# Side-chain replacements in a minibinder against a LuxR-type protein

The target is an HTH luxR-type domain-containing protein from an unclassified Novosphingobium.

Target sequence: MAWPRSGVIMIHDEAGTIPDLIEKMATDGEWYPIIAFCEEPSPRQIVQAVLDGAVDYVAWPISAEDLNDTLARAIDKSEGAGNTKLREVMARSRLDRLTKREREVLDGVASGLSNRLIGEKLSISPRTVEIHRANMLNKLGANHTSEAIRIAIEAALVN

Starting minibinder: MRRRTLIFVFKRYPSREFLRGLARLLEPFGARLEEDDSPLTEEGVRVYESDGFRVIILQIDVR

Structure prediction before any mutation:
């Protein structure tokens, strides 16, 4: 599926569907604010959906006025202050695809180390560092080192 | 930012009645969702486009 450049997700809240969507978005390298809905939501169901990454929850059917308000709030959260929790969850999901060595190389890159210094720290050649770096960038869907560093920051990676 | 995009995600493809209700819901926003009886794509995706709005129906777990 070709994901749009921007949008809001309305997800029908069924068991496991929100986590499955988050995994798909992480795999495809896209993310959007998520609003969950169902016909008769229980308070426990609403809490779980928010813990899973939804930014809001609505009972269905919804009026056009309430939908407009809900969409405006979801967009504001993602654009104004940023959706820090969702960005963290997505970034961590991307990092889970890395090997230990790729993760160690990312840590060095995020610390501003050259391939030589990373190689010295990890006791591997700079050529081996470059191989791990290339594989890391590919797995993260990053074209440049700056994109990889941003992903590390969003995941709250503190090494 | 001419076009708002809503991505509706379902485990099973929504009923025709749900889609008609969605069309009525979105009419004040200028969206026109046409009825579509064609089969769902292999990727579980259907796209409706109109002035100022795009609606994507995505079925997750189609297998």
């Amino acid at each position: 599926m070709a994901w749009p450049r921007s949008g809001v997700i309305m997800i029908h809240d069924e068991a496991g569907t929100i986590p499955d969507l988050i995994e798909k978005m992480a795999t495809d390298g896209e993310w959007y604010p998520i609003i969950a809905f169902c016909e008769e939501p229980s308070p426990r169901q609403i809490v779980q959906a928010v813990l899973d990454g939804a930014v809001d929850y609505v009972a269905w059917p919804i009026s056009a006025e309430d939908l407009n308000d809900t969409l405006a709030r979801a967009i504001d959260k993602s654009e104004g202050a940023g959706n820090t929790k969702l960005r963290e969850v997505m970034a961590r999901s991307r990092l889970d695809r890395l090997t230990k060595r790729e993760r160690e190389v990312l840590d060095g890159v995020a610390s501003g180390l050259s391939n030589r210094l990373i190689g010295e720290k990890l006791s591997i050649s700079p050529r081996t560092v470059e191989i791990h770096r290339a594989n890391m960038l590919n797995k993260l869907g990053a074209n440049h080192t700056s994109e990889a560093i941003r992903i590390a920051i969003e995941a709250a990676l503190v090494n | 930012m001419r076009r708002r995009t809503l991505i509706f995600v379902f485990k099973r493809y929504p009923s025709r009645e749900f889609l008609r209700g969605l069309a009525r819901l979105l009419e004040p926003f200028g969206a026109r969702l046409e009825e579509d009886d064609s089969p769902l794509t292999e990727e579980g995706v259907r796209v409706y486009e109109s002035d100022g709005f795009r609606v994507i129906i995505l079925q997750i777990d189609v297998r």

Every structure and outcome here comes from a computational prediction, and none from a binding measurement.

1. According to the structural model, L25I leaves binding essentially unaffected. L25, in the binder's first helix, lies against the target's W60, I62, S63, A64 and L67. Isoleucine, which branches closer to the backbone, lets go of S63 and L67, while binder P28 comes to meet target A64. The patch seems to accept either hydrophobic shape, and we keep the starting sequence as the working design.

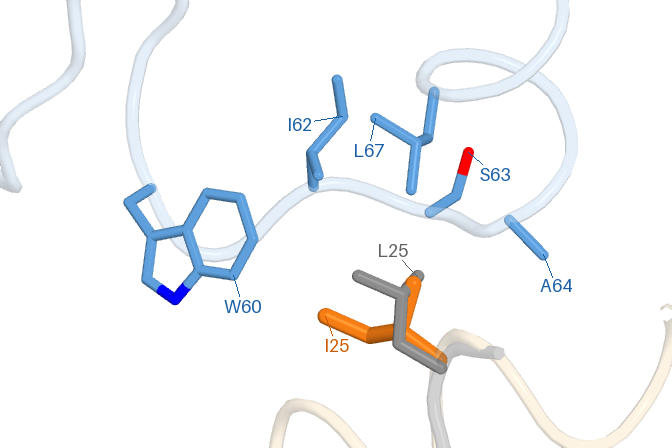
L25I beside target W60, I62, S63, A64 and L67, with the old side chain gray, the new one orange and target residues blue. These views use one predicted model apiece and draw its polar contacts as dashes; some don't hold up in repeat predictions, and the text doesn't count them.

2. L6F, when placed in the working design, leaves predicted binding about where it was. Position 6 is on the binder's first strand, and both leucine and phenylalanine rest against target L71. Binder F8 loses touch with target W60. The larger ring fits but brings no clear benefit, so leucine stays.

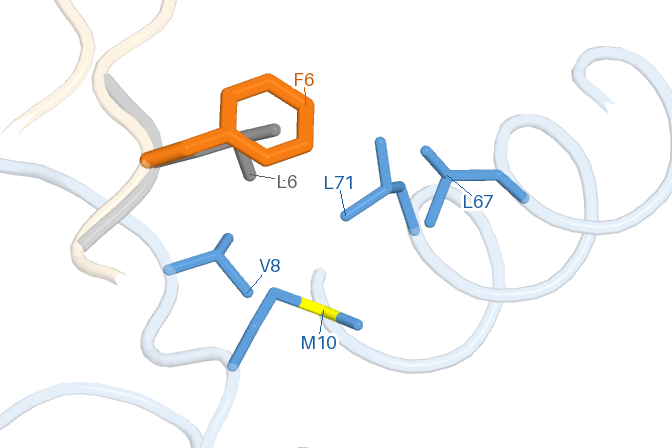
L6F with target V8, M10, L67 and L71.

3. We check E43D in silico, and it looks like a wash. This binder loop residue hydrogen-bonds to the backbone of target M1, and the shorter aspartate does the same. Either acid can apparently reach, and we keep glutamate.

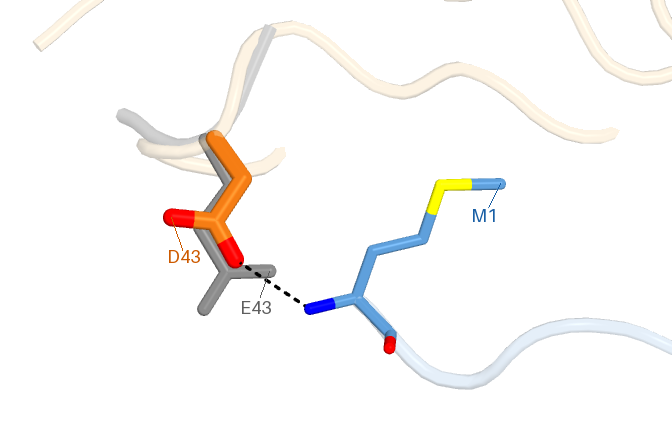
E43D next to target M1.

4. Against the working design, L6E is predicted to make a far poorer binder. The contact with target L71 disappears and the binder settles differently. E6 takes over the contact with target P4 and the backbone hydrogen bond to target V8, both previously held by binder T5, which now meets target G7 and I75. Binder I7 loses target W3, and a new salt bridge from binder R3 to target E79 does not make up the loss.

   It looks as though the strand slips out of register to avoid burying a charge where leucine and phenylalanine both fit. We discard the replacement.

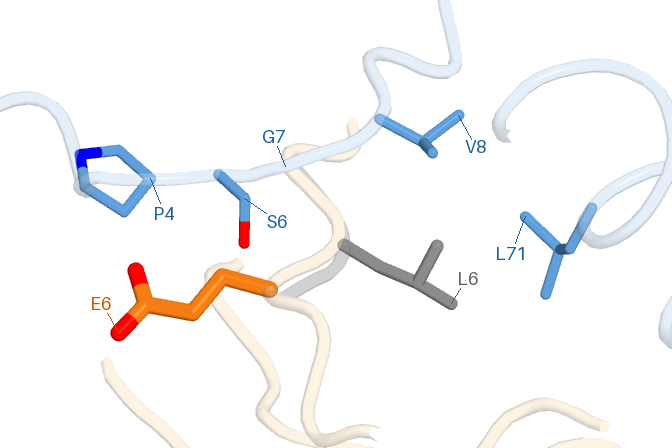
L6E among target P4, S6, G7, V8 and L71.

5. The R4I variant is predicted to be a far stronger binder than the working design. R4, on the first strand, only grazes target N68 and L71, whereas isoleucine nestles against target V8 and I75. The binder repositions, with its L6 now against target V8 and M10 and its R2 in a salt bridge with target D76. It gives up contacts from L25 to target S63, and from V45 and I56 to target M1.

   The likely explanation is that a compact hydrocarbon, well suited to a strand, fills a nonpolar spot that the long, charged arginine uses poorly. R4I joins the working design.

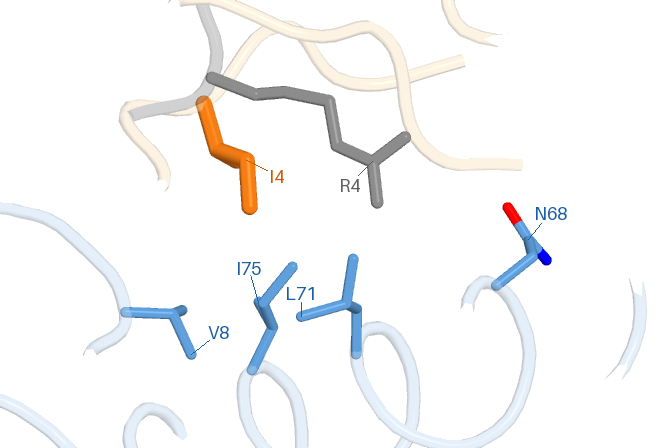
R4I with target V8, N68, L71 and I75.

6. Carrying K11R, the binder is expected to bind much like the working design. K11, in the loop after the first strand, makes a backbone hydrogen bond with target E14 and a salt bridge with target D20. Arginine preserves both and leans on E14, while binder F53 loses target K24. The two positive side chains seem interchangeable, and lysine remains.

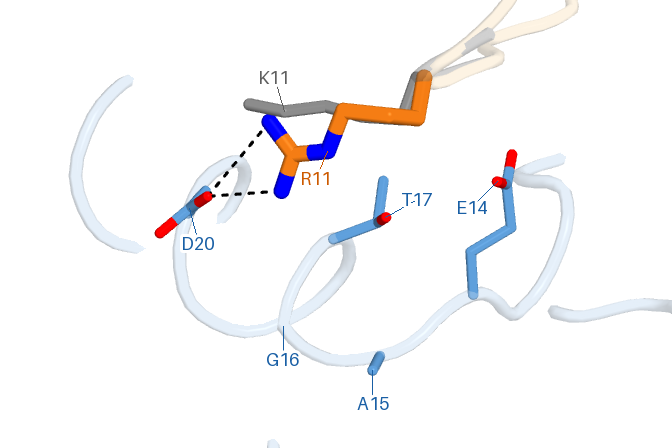
K11R near target E14, T17 and D20.

7. According to the structural model, G30N increases binding. Neither glycine nor asparagine holds a lasting contact with the target from this loop just past the binder's first helix. The new interaction is elsewhere, a salt bridge between binder R12 and target E14. Asparagine can adopt some of the backbone angles that glycine favors and might steady the turn, but the contacts do not establish a cause. The working design now carries R4I/G30N.

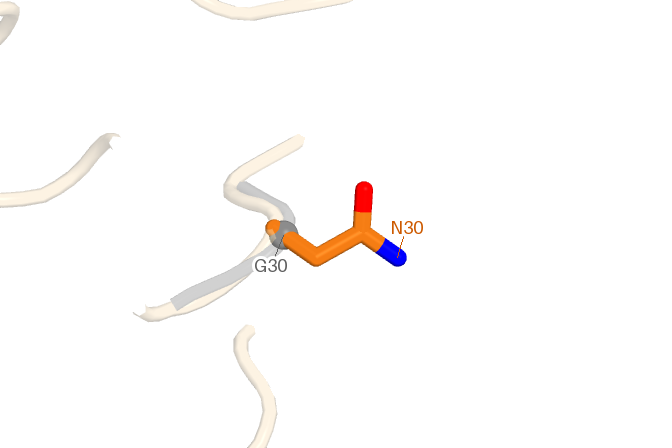
G30N, with no target residue close enough to be drawn.

8. K11S, when placed in the working design, leaves modelled binding roughly where it was. Serine gives up the salt bridge with target D20, but keeps the backbone hydrogen bond to target E14, adds another hydrogen bond to that residue and touches target T17. These polar contacts may compensate for the charge pair. We stay with lysine.

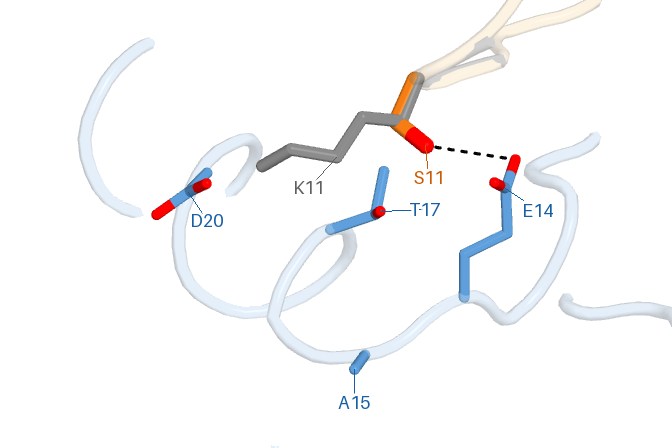
K11S near target E14, T17 and D20.

9. Checked in silico, R2H looks like an even trade. R2, at the start of the binder's first strand, forms a salt bridge with target D76, while the shorter, mostly neutral histidine finds no regular partner. This bridge therefore seems to contribute little, which points to nonpolar packing as the likelier source of the gain in trial 5. Arginine stays.

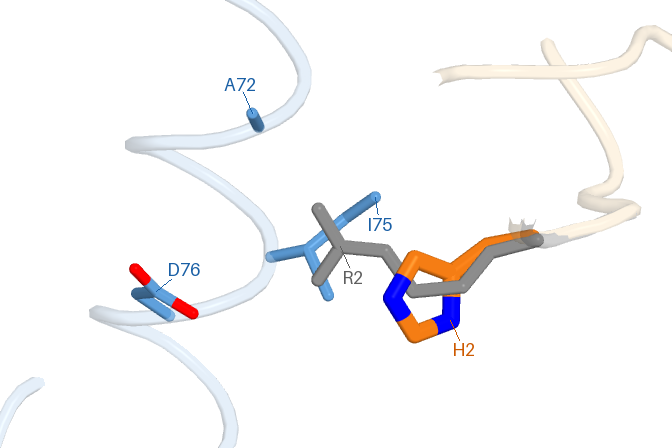
R2H facing target A72, I75 and D76.

10. Against the working design, F10A is predicted to leave binding nearly unchanged. F10, at the end of the first strand, covers target H12 and F37, while alanine only brushes H12 and E14. Binder K11 gains packing against target T17 and D20, and binder L6 loses target V8. A ring can evidently make contacts without being needed, although we retain it.

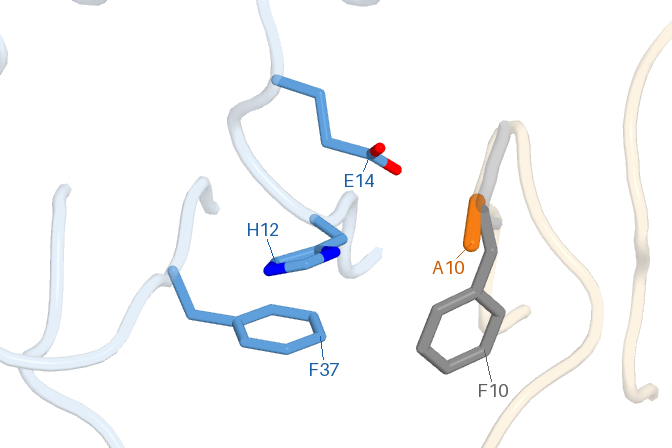
F10A with target H12, E14 and F37.

11. The T5I variant is computed to bind about as well as the working design. Both residues touch target P4 and hydrogen-bond through the backbone to target V8. Both are also beta-branched, which suits a strand, so the threonine hydroxyl appears dispensable. We keep T5.

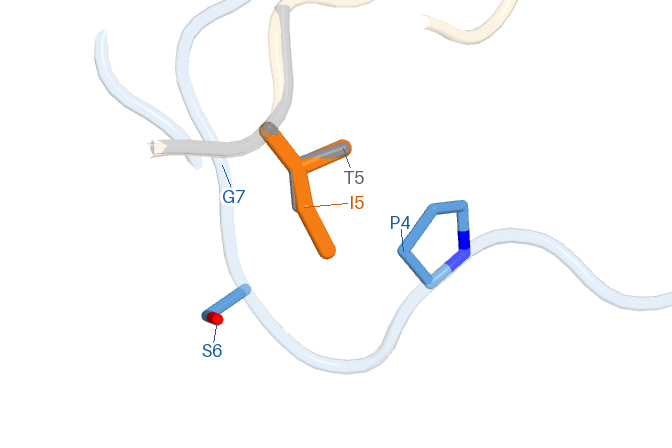
T5I beside target P4, S6 and G7.

12. Carrying F8M, the binder is predicted to match the working design. From the middle of the first strand, F8 reaches target M10, F37 and W60. Methionine holds only F37, and binder L6 loses target V8. A flexible hydrophobic side chain seems sufficient despite the thinner packing, but with no gain, phenylalanine remains.

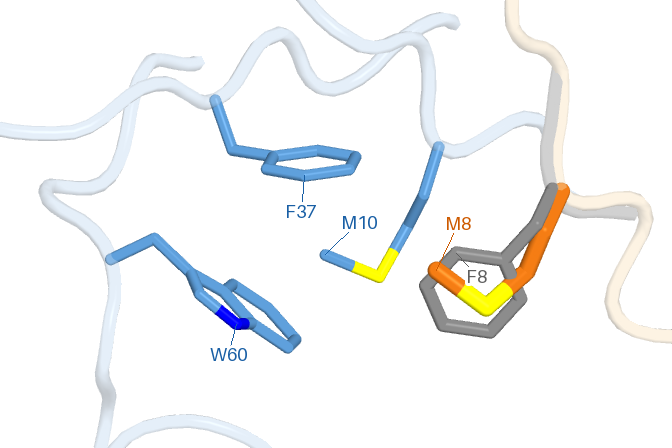
F8M against target M10, F37 and W60.

13. According to the structural model, V62I has no appreciable effect on binding. V62, on the binder's third strand, meets L71, A72 and I75 along a target helix. The larger isoleucine keeps only L71, which binder L6 now touches too, and binder I4 loses target V8. The extra carbon seems merely to redistribute the packing, so valine stays.

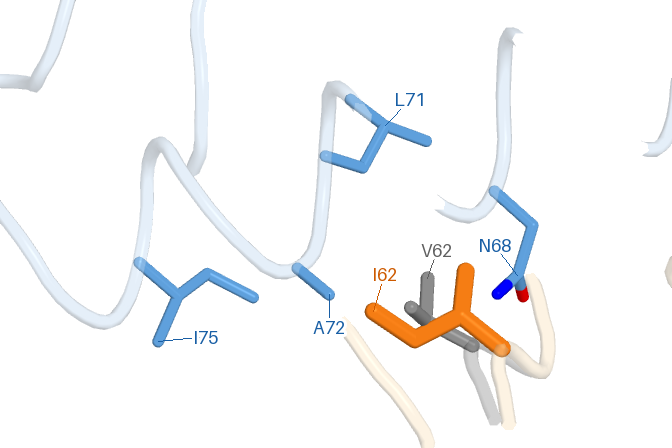
V62I along target N68, L71, A72 and I75.

14. R63K, when placed in the working design, leaves predicted binding almost as it was. The binder's last residue makes a backbone hydrogen bond with target N68 in both versions. Such a bond need not depend on which positive side chain is present, and we keep arginine.

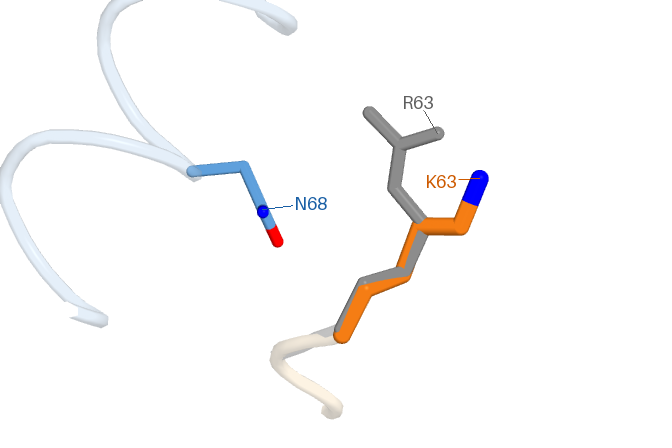
R63K next to target N68.

15. We check F8Y in silico and see no real difference in binding. Tyrosine keeps the ring against target M10 and F37 but loses W60. Since methionine also gives up W60 without a clear penalty, that contact from position 8 looks optional. We leave F8 in place.

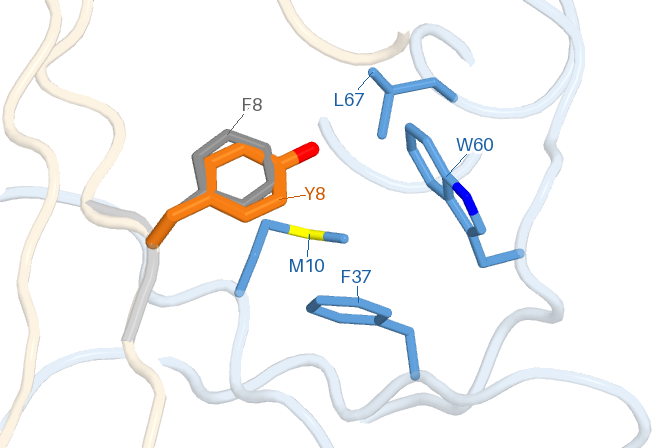
F8Y among target M10, F37, W60 and L67.

16. Against the working design, D51F is predicted to give an equivalent binder. D51, in the loop between the binder's second and third strands, rests against target K24. Phenylalanine keeps that contact and adds target W3. The added aromatic contact brings no evident reward, for reasons the contacts leave open, and aspartate stays.

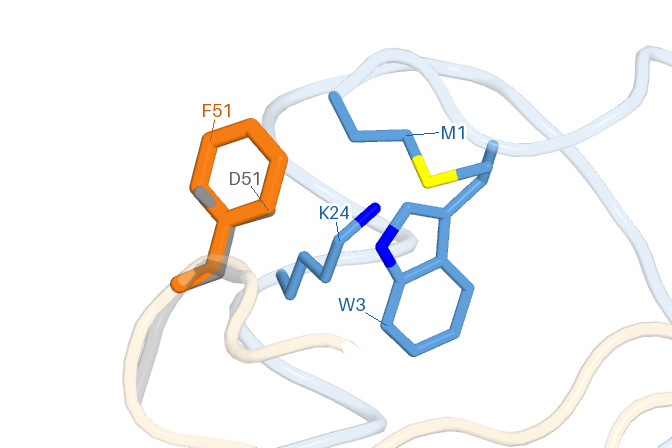
D51F near target M1, W3 and K24.

17. The F29L variant is modelled as much the same as the working design in binding. F29, at the end of the first helix, lies across target A64, L67 and N68, and leucine keeps only N68. Binder L6, L25 and P28 pick up target L71, S63 and A64 respectively, while binder V62 loses target I75. The neighbors may be filling in for the smaller side chain. We retain phenylalanine.

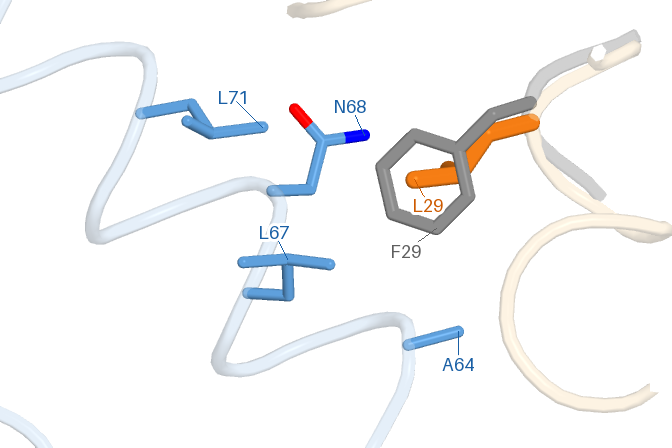
F29L with target A64, L67, N68 and L71.

18. Carrying Y48D, the binder is expected to bind on a par with the working design. On the binder's second strand, tyrosine and aspartate each touch target M1. The target's chain end is probably mobile and undemanding, which could explain why such different side chains serve equally. Tyrosine stays.

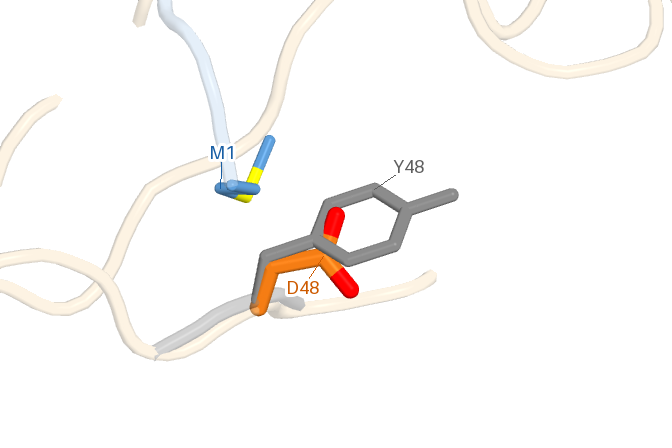
Y48D beside target M1.

19. According to the structural model, F10D leaves binding largely unaffected. Aspartate loses target F37 but stays against H12 and hydrogen-bonds to it, at the price of sitting near the like charge of target E14. Binder K11 gains target T17 and loses its backbone bond to E14, and binder F53 loses T17. Together with F10A, this suggests a permissive position, and we do not adopt the replacement.

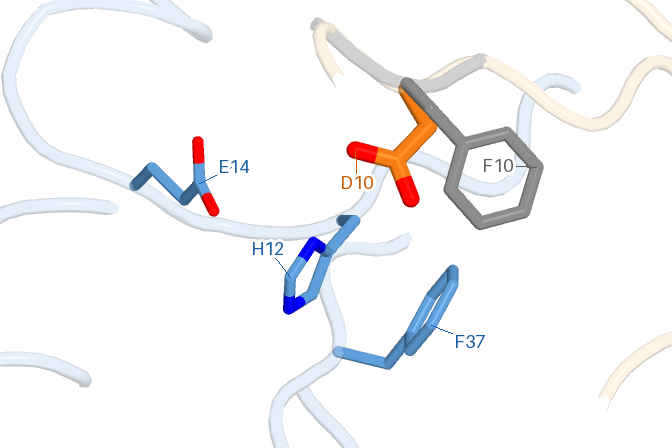
F10D with target H12, E14 and F37.

The best design overall carries R4I/G30N and is predicted to bind far better than the start, with a confidently modelled interface.

Final sequence: MRRITLIFVFKRYPSREFLRGLARLLEPFNARLEEDDSPLTEEGVRVYESDGFRVIILQIDVR

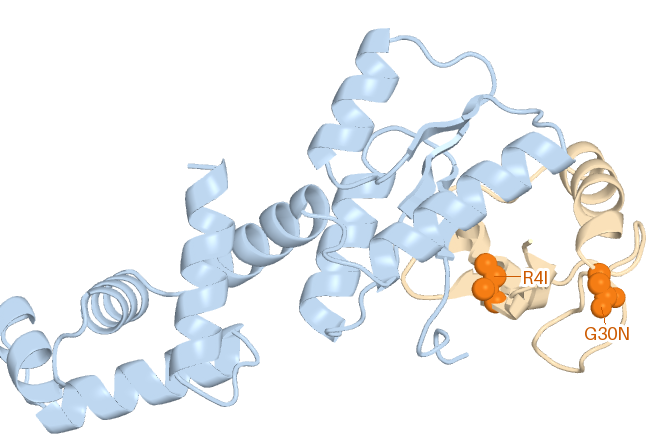
The whole final complex, with the target pale blue, the binder pale orange and the side chains that differ from the start as orange spheres.

So what does this target want? The predictions favor a binder strand paired with the target's own, with binder T5, I7 and V9 making backbone hydrogen bonds to target V8, M10 and H12. The clearest side-chain preferences are isoleucine at binder position 4, against target V8 and I75, and a hydrophobic residue at position 6. Asparagine is also favored over glycine at 30, apparently indirectly.

Around that strand, the models place binder F8, F18, L22, L25 and F29 on the target surface formed by F37, W60, A64 and L67, with V62 against target L71 and I75, and F53 between target W3 and L21. Positions 8, 25, 29 and 62 accept the other largely hydrophobic side chains tried, while I7, V9, F18, L22 and F53 remain untested. Binder positions 2, 10, 11, 48 and 51 each tolerate quite different chemistry when changed singly, so extra contacts or salt bridges there promise little. What the predictions disfavor most is charge in the nonpolar stretch of the first strand, namely arginine at 4 and glutamate at 6.